Side chain choices in a minibinder against a Myxococcus JAB domain-containing protein

The target was a JAB domain-containing protein from Myxococcus.

Target sequence: MHPKRWWPASLLLVCLACESAPRKAHETEHYGFISDDSDYVWARGPWSGVEPSRDVDDVIDRLCPAIMKLPGATDRDYGQEYCGLIYSRGDGIYRVSHPSPLGRWQLRREATKKSCFPVRKVIDPEARSLSILADYHSHPWHPSPLSEPDRRAANQLWLIKIQFDSACHIQKLIPHLDDVDRPGEVYSRRGKQWVRIGLIKPADKPFGFITPVGRED

Starting minibinder: MIDNPRVQELKDRAEKKFGKPYEIDVDPIKKEYWIFIYDRTTKKLDAWVVSNLPALIAFLEKQLGLA

This is the structural model for those sequences.
């Protein structure tokens, strides 16, 4: 008569470390970081290619010539778009992040023009605080103004969107998303002036449709 | 910025102990925590990724030599 002995040792292995081990991420060629299978990009800042200024328009004017020296920046149908941010350290001096070419399809040979993910964050180790003013991105050919996707409300993360083409024709979008009744405004840079070239009516903000406001070039 | 008092305390202590800026952010799609550590002497920017808030706290505690 063999009494069944229960094994009394359900040792509950307390998994004290259900935490994943930390993993090291690697910076891509000094522009910044992207996690795998994500479109979330951190860019280094400031970028030494653009001198800082208390006048944001100086920074904007310096930005395009500097970007157009980067690989593929003017290669038209096979060109590379570059994305970044314009920010301050809370000191009234505007700086730019490093331009980022990071995008979804960078590894695909069949792609022609290579887009970039909008930069979501700047890593500036010398900053006590950061104030993001605008995103920026380049187009690798000319004429190439703000596209319809560029103008859509869902694609506006900051107060201002700056865009420029390979001939450094610069546009500025002020979306006014915080004011549902105020139209978005689109400007073109002419010399040292911003010339308003269109409005995005409140009802058109989701679509990015421009209503021209006069002399279009 | 992580709105967690323990994380902020540990970050501040690590920055003071090592003399290195720590910046912590979240990938909102993958829900992963990123820790950027800057070495002012070498100009190196190191990045670490952990999967959740307990792992972030454990990483910072290990930086400080805590159990």
């Amino acid at each position: 008569m063999h009494p069944k002995r229960w094994w009394p040792a359900s040792l509950l292995l307390v998994c004290l470390a259900c935490e994943s081990a930390p993993r090291k991420a690697h910076e891509t060629e000094h522009y910044g970081f992207i996690s795998d299978d994500s479109d979330y990009v951190w860019a280094r800042g400031p970028w030494s290619g653009v001198e800082p200024s208390r006048d944001v328009d100086d920074v904007i004017d310096r930005l395009c010539p500097a970007i157009m020296k980067l690989p593929g920046a003017t290669d038209r149908d096979y060109g590379q778009e570059y994305c970044g941010l314009i920010y301050s350290r809370g000191d009234g001096i505007y700086r730019v992040s490093h331009p980022s070419p990071l995008g979804r399809w960078q590894l695909r040979r069949e792609a022609t023009k290579k887009s970039c993910f909008p930069v979501r964050k700047v890593i500036d180790p010398e900053a006590r605080s950061l104030s993001i003013l605008a995103d920026y991105h380049s187009h690798p050919w000319h004429p190439s103004p703000l596209s319809e996707p560029d103008r859509r409300a869902a694609n506006q993360l900051w107060l201002i969107k700056i865009q420029f083409d390979s001939a450094c024709h610069i546009q500025k979008l002020i979306p006014h998303l915080d004011d549902v009744d105020r139209p978005g405004e689109v400007y073109s840079r002419r010399g040292k002036q911003w010339v308003r070239i269109g409005l995005i009516k409140p009802a058109d903000k989701p679509f990015g449709f421009i209503t021209p406001v006069g002399r279009e070039d | 910025m992580i709105d967690n008092p323990r994380v902020q305390e540990l970050k501040d202590r690590a920055e003071k102990k090592f003399g290195k800026p720590y910046e912590i952010d979240v990938d909102p799609i993958k829900k992963e925590y990123w820790i950027f550590i800057y070495d002012r002497t070498t100009k190196k920017l190191d990045a670490w990724v952990v999967s959740n808030l307990p792992a972030l706290i454990a990483f910072l505690e290990k930086q400080l030599g805590l159990a």

All structures and effects described here came from computation, and none was measured in an experiment.

The first variant combined E23Q, R40K and V49I and was predicted to strengthen binding greatly. In the binder's first strand, E23 had only grazed the target, whereas Q23 hydrogen-bonded to the backbone of target V122 and D124, probably helped by an amide that can donate hydrogen bonds as well as accept them. Loop residue K40 settled against target E126. In the third strand, I49 kept valine's backbone hydrogen bond to target R23 and also reached A25. The credit could not be divided, and all three mutations were carried forward.

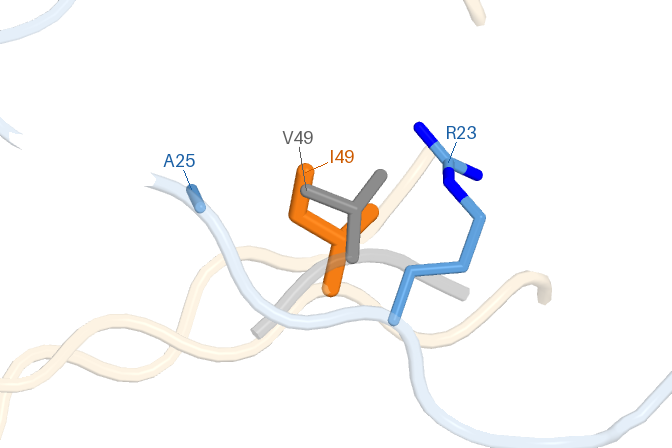
V49I beside target R23 and A25, with the old side chain gray, the new one orange and target residues blue. The close-ups each come from a single predicted structure, whose polar contacts are dashed; some don't hold up in repeat predictions, and the text doesn't count them.

L45Y with N52Q left predicted binding about the same. In the third strand, Y45 met target F33, R44 and I123 as leucine had, and added a hydrogen bond to the I123 backbone. Lost contacts with target P125 and E126 may have offset that gain. Loop position 52 made no lasting contact either way, and neither mutation was kept.

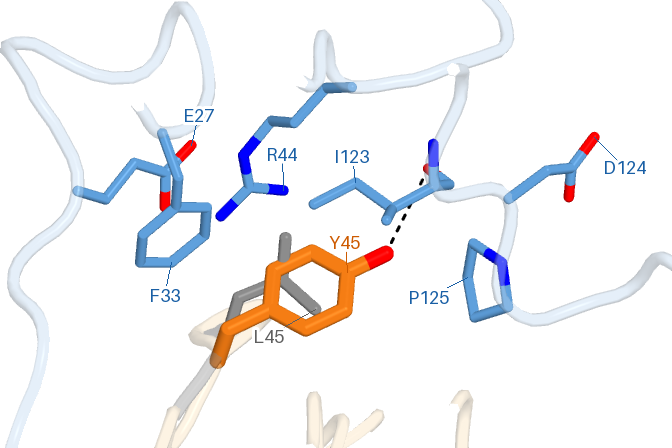
L45Y among target F33, R44 and I123.

Pairing P28Y with I49W was predicted to weaken binding sharply. The binder's loop residue P28 had rested on target Y40, and I49 on target R23 and A25, but the variant could not be placed reliably. Tryptophan may have been too bulky where the two backbones paired, although the tyrosine could also have been responsible.

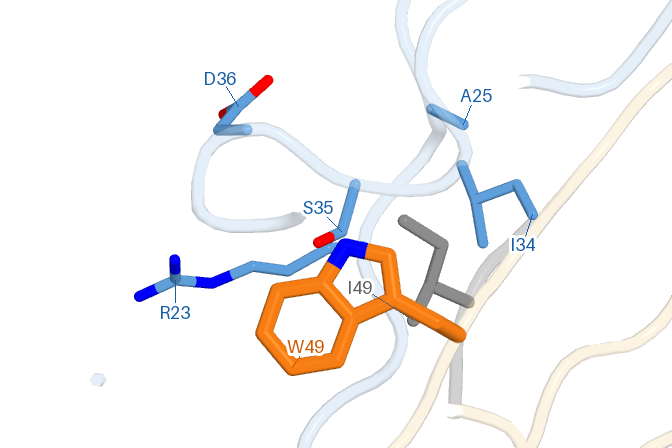
I49W with target R23, A25 and I34 to D36.

A large predicted weakening followed M1V, F36H and S51N, and no dependable complex emerged. The binder's M1 and S51 had only skimmed the target, while F36, in the second strand, had lain against target F33, W42 and I123. A polar histidine on this hydrophobic patch seemed the likeliest cause.

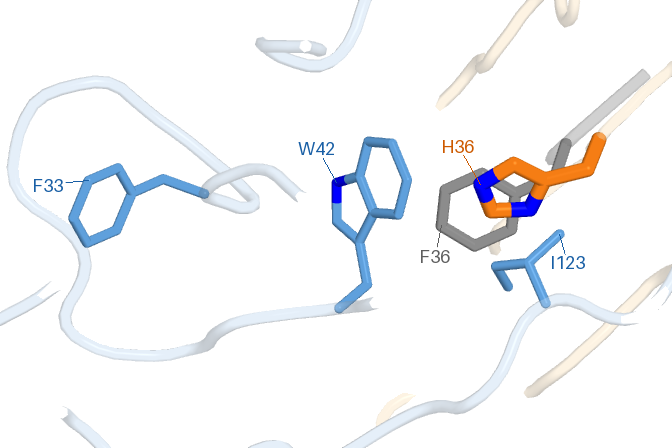
F36H facing target F33, W42 and I123.

Together, P21D and A47P were predicted to weaken binding severely. Loop residue P21 had touched target P125 and E126, and A47 in the third strand had shared a backbone hydrogen bond with target A25. The new arrangement was uncertain, but proline lacks an amide hydrogen and fits strands poorly, so it plausibly disturbed that pairing.

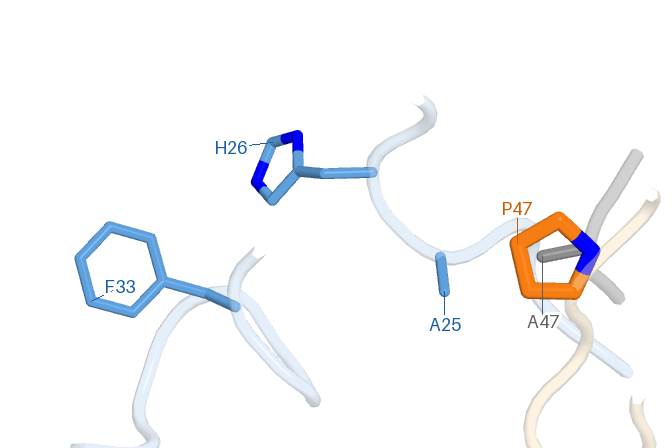
A47P near target A25, H26 and F33.

The variant carrying I29Y, F36A and L45F was predicted to bind far more weakly, and in a shifted position. A36 retained only target I123 from the patch that phenylalanine had covered. F45 lost leucine's contact with target F33, and loop position 29 moved from target Y40 to R120 and L157. Removing the ring at binder position 36 may have left a gap that the other mutations could not fill.

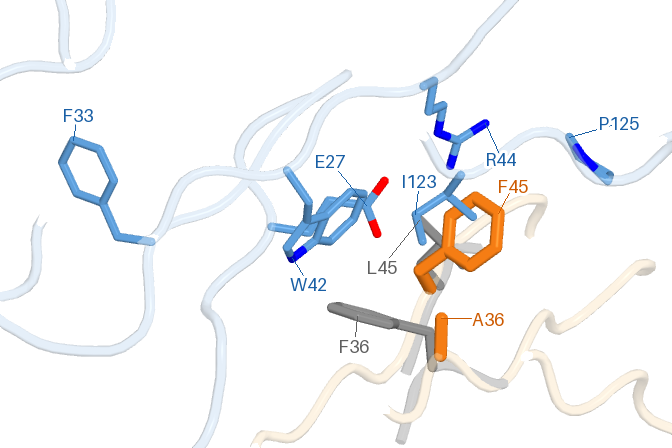
L45F and F36A with target F33, W42, R44 and I123.

P28L and Y38H weakened predicted binding by a wide margin. In the second strand, Y38 had leaned on target P125 and E126, a surface that the smaller, more polar histidine might cover less well. With no trustworthy model of the complex, this could not be separated from the change beside target Y40.

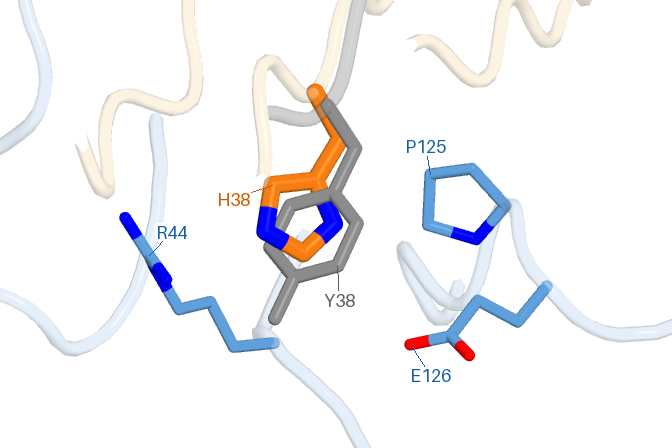
Y38H near target R44, P125 and E126, with the variant laid onto the earlier design's pose.

With A47Y and S51A, binding was predicted to weaken greatly, and the binder's placement became unclear. S51 had been marginal to the interface, whereas the methyl group of A47 had sat against target F33, next to the paired backbones. There was probably too little room there for tyrosine.

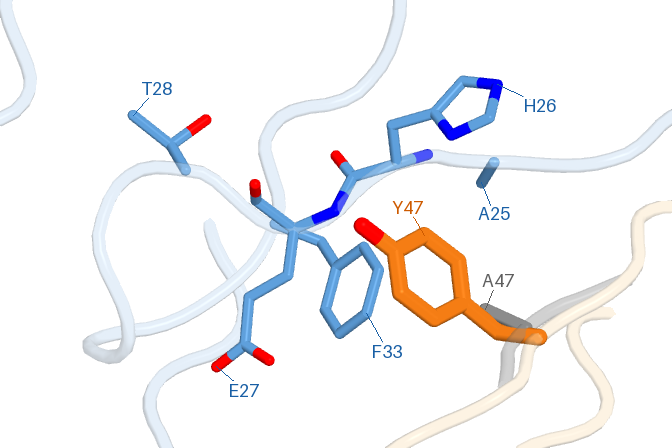
A47Y beside target A25 to T28 and F33, superimposed on the earlier design's pose.

K30G plus W48I gave much weaker predicted binding. Glycine removed a positive loop charge close to target R23, which might have been expected to help. However, W48 in the third strand had spanned target P22, R23 and K24, a stretch that isoleucine could hardly cover. Lost coverage or a looser loop could explain the result, but no reliable structure distinguished them.

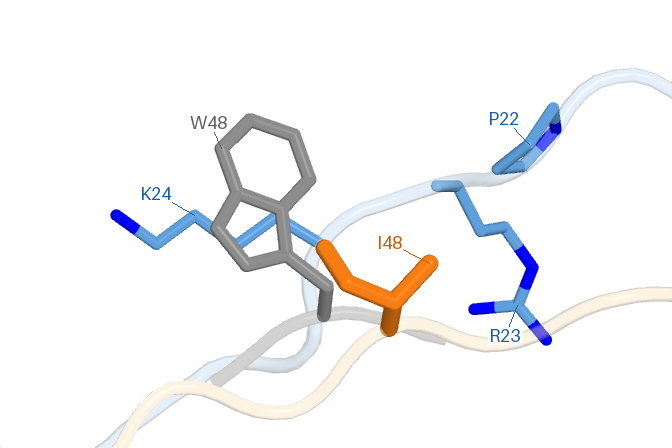
W48I alongside target P22, R23 and K24.

The combination of P28M, Y38R and I49D was predicted to weaken binding substantially and yielded no well-defined complex. It introduced charges where the binder's Y38 had met target P125 and its I49 had met target A25. Although target E126 and R23 offered opposite charges nearby, the cost of shielding charged groups from water may have outweighed any attraction.

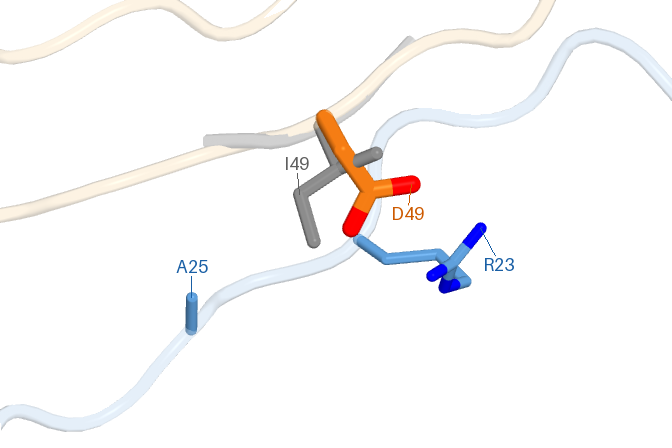
I49D with target R23 and A25, overlaid on the earlier design's pose.

P28D and Y38L were predicted to strengthen binding. D28 preserved proline's contact with target Y40 and added a hydrogen bond to it, while L38 met target P125 and E126 as tyrosine had, suggesting that a ring was unnecessary there. The binder's D25 gained a salt bridge to target K121 and lost its hydrogen bond to target W42, and its D27 moved from target W42 to Y40. The new polar contacts may explain the gain, though neither mutation was tested alone. Both joined the best design so far, on which the following variants were built.

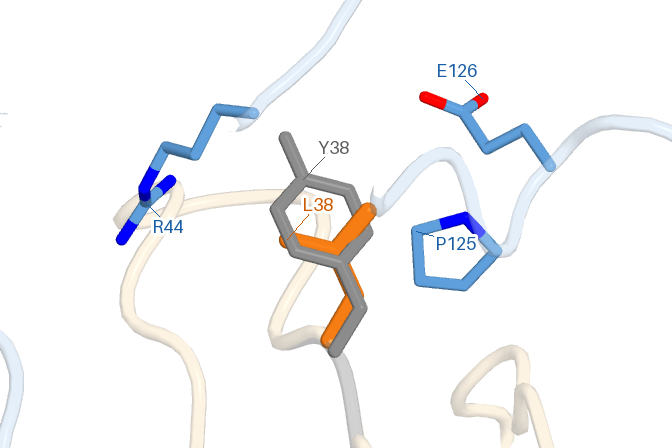
Y38L next to target R44, P125 and E126.

Predicted binding weakened steeply with D27L, K30Q and K43A. In the first strand, D27 had contacted target Y40, while K30 had brushed target S35, D37 and S38. K43 in the third strand had bonded to target R44 through its backbone, which alanine could in principle also do. The variant had no reliable placement, and the old contacts did not explain so large a loss.

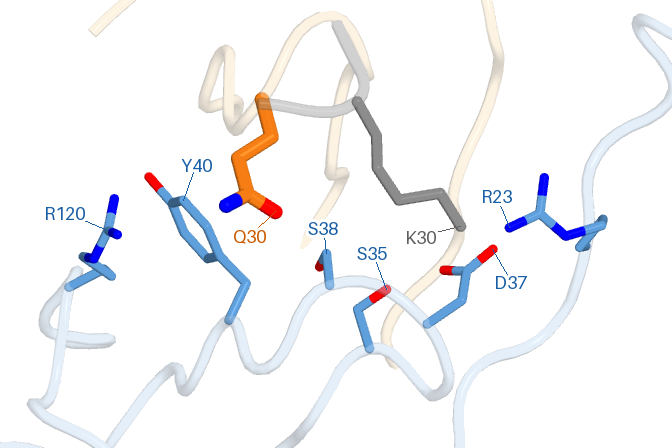
K30Q near target S35, D37 and S38, laid onto the earlier design's pose.

Introducing D46A and A47L was predicted to weaken binding greatly and left the bound structure uncertain. The first mutation removed the third strand's salt bridge to target K24. The second put a larger side chain beside target F33, where it may have pushed the paired backbones apart.

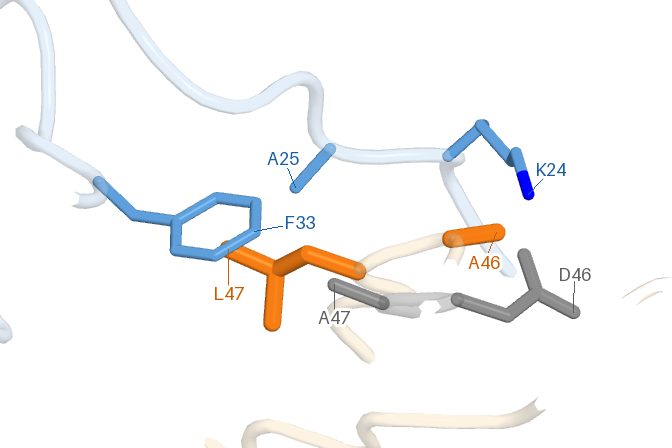
A47L and D46A with target K24, A25 and F33, superimposed on the earlier design's pose.

For L45R with A47F, the prediction was far weaker binding, without a credible bound arrangement. Arginine brought a positive charge to where L45 had touched target F33, I123 and the likewise positive R44. Repulsion was one plausible cause, and crowding at binder position 47 was another.

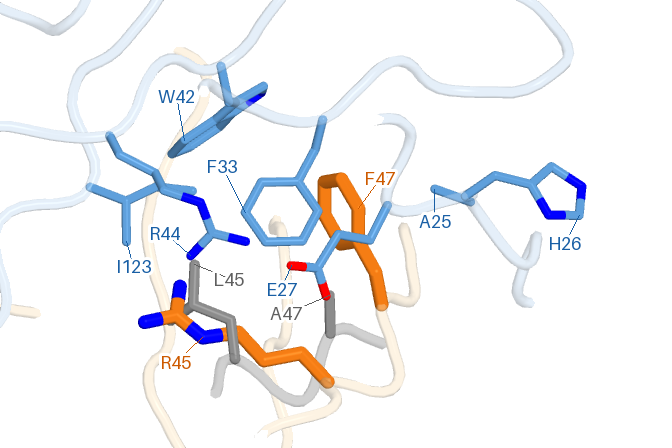
L45R and A47F among target A25, F33, R44 and I123.

M1T, P21I and E32W were together predicted to weaken binding sharply. Tryptophan could not maintain the salt bridge from E32, in the second strand, to target R23, and replacing P21 may have reshaped the loop facing target P125 and E126. The binder's M1 had made little contact. The new geometry was too uncertain to assign a cause.

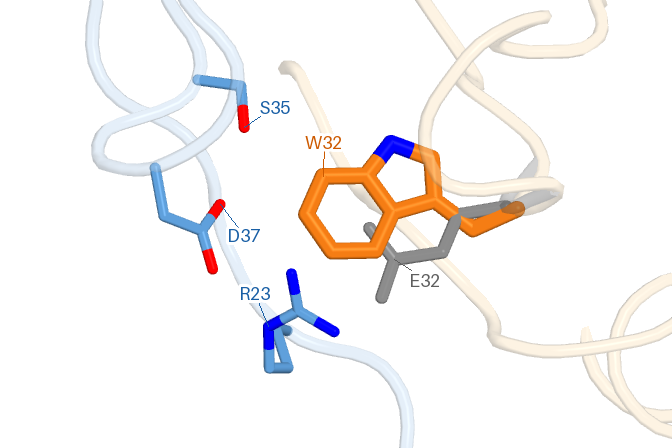
E32W beside target R23, S35 and D37, overlaid on the earlier design's pose.

D27E with K30G weakened predicted binding greatly. E27 formed a salt bridge with target K121 in place of aspartate's contact with target Y40, and G30 made no persistent contact. The binder also shifted, so that its P21 left target P125 and E126 and its Q23 lost the hydrogen bond to target V122. The new charge pair apparently did not make up for these losses.

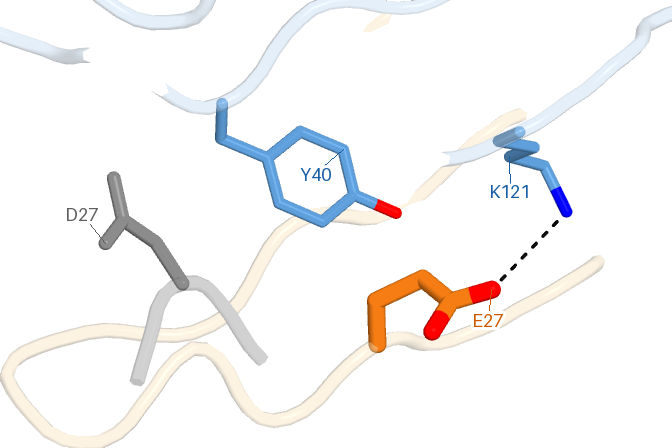
D27E with target Y40 and K121, with the old binder laid onto the new pose.

The best design overall carried E23Q, P28D, Y38L, R40K and V49I. It was predicted to bind far more strongly than the starting design, with a confidently modelled interface.

Final sequence: MIDNPRVQELKDRAEKKFGKPYQIDVDDIKKEYWIFILDKTTKKLDAWIVSNLPALIAFLEKQLGLA

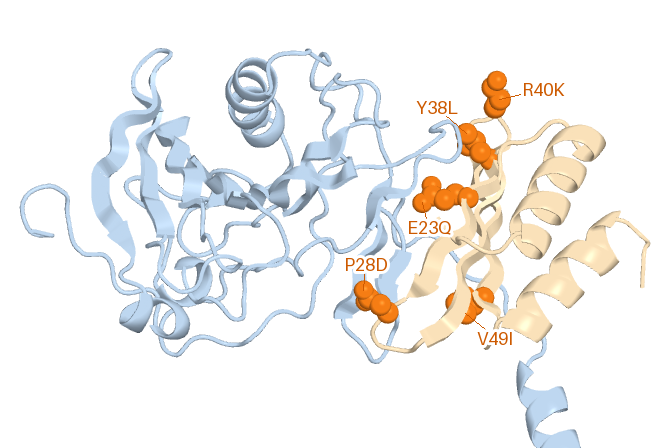
The whole final complex, with the target pale blue, the binder pale orange and side chains that differ from the start as orange spheres.

The predictions favored a binder whose third strand paired with the target backbone at R23 and A25, with a small alanine at position 47 and a branched hydrophobic isoleucine at 49. Between them, a broad W48 covered target P22 to K24. The binder's aromatic W34 and F36, together with L45, covered the hydrophobic patch of target F33, W42 and I123. Leucine or tyrosine was accommodated at binder positions 38 and 45.

Around this core, the favored design offered hydrogen bonds from Q23 to the backbone of target V122 and D124, and from D28 to target Y40. Its D25, E32, K40 and D46 formed salt bridges with target K121, R23, E126 and K24, respectively. Because the mutations came in groups, the cautions for single positions remain inferences. The predictions argued against proline or bulk at binder position 47, small or polar residues at 36, a smaller residue at 48, tryptophan at 49, charges at 38, 45 or 49, and replacing the binder's D27, E32 or D46.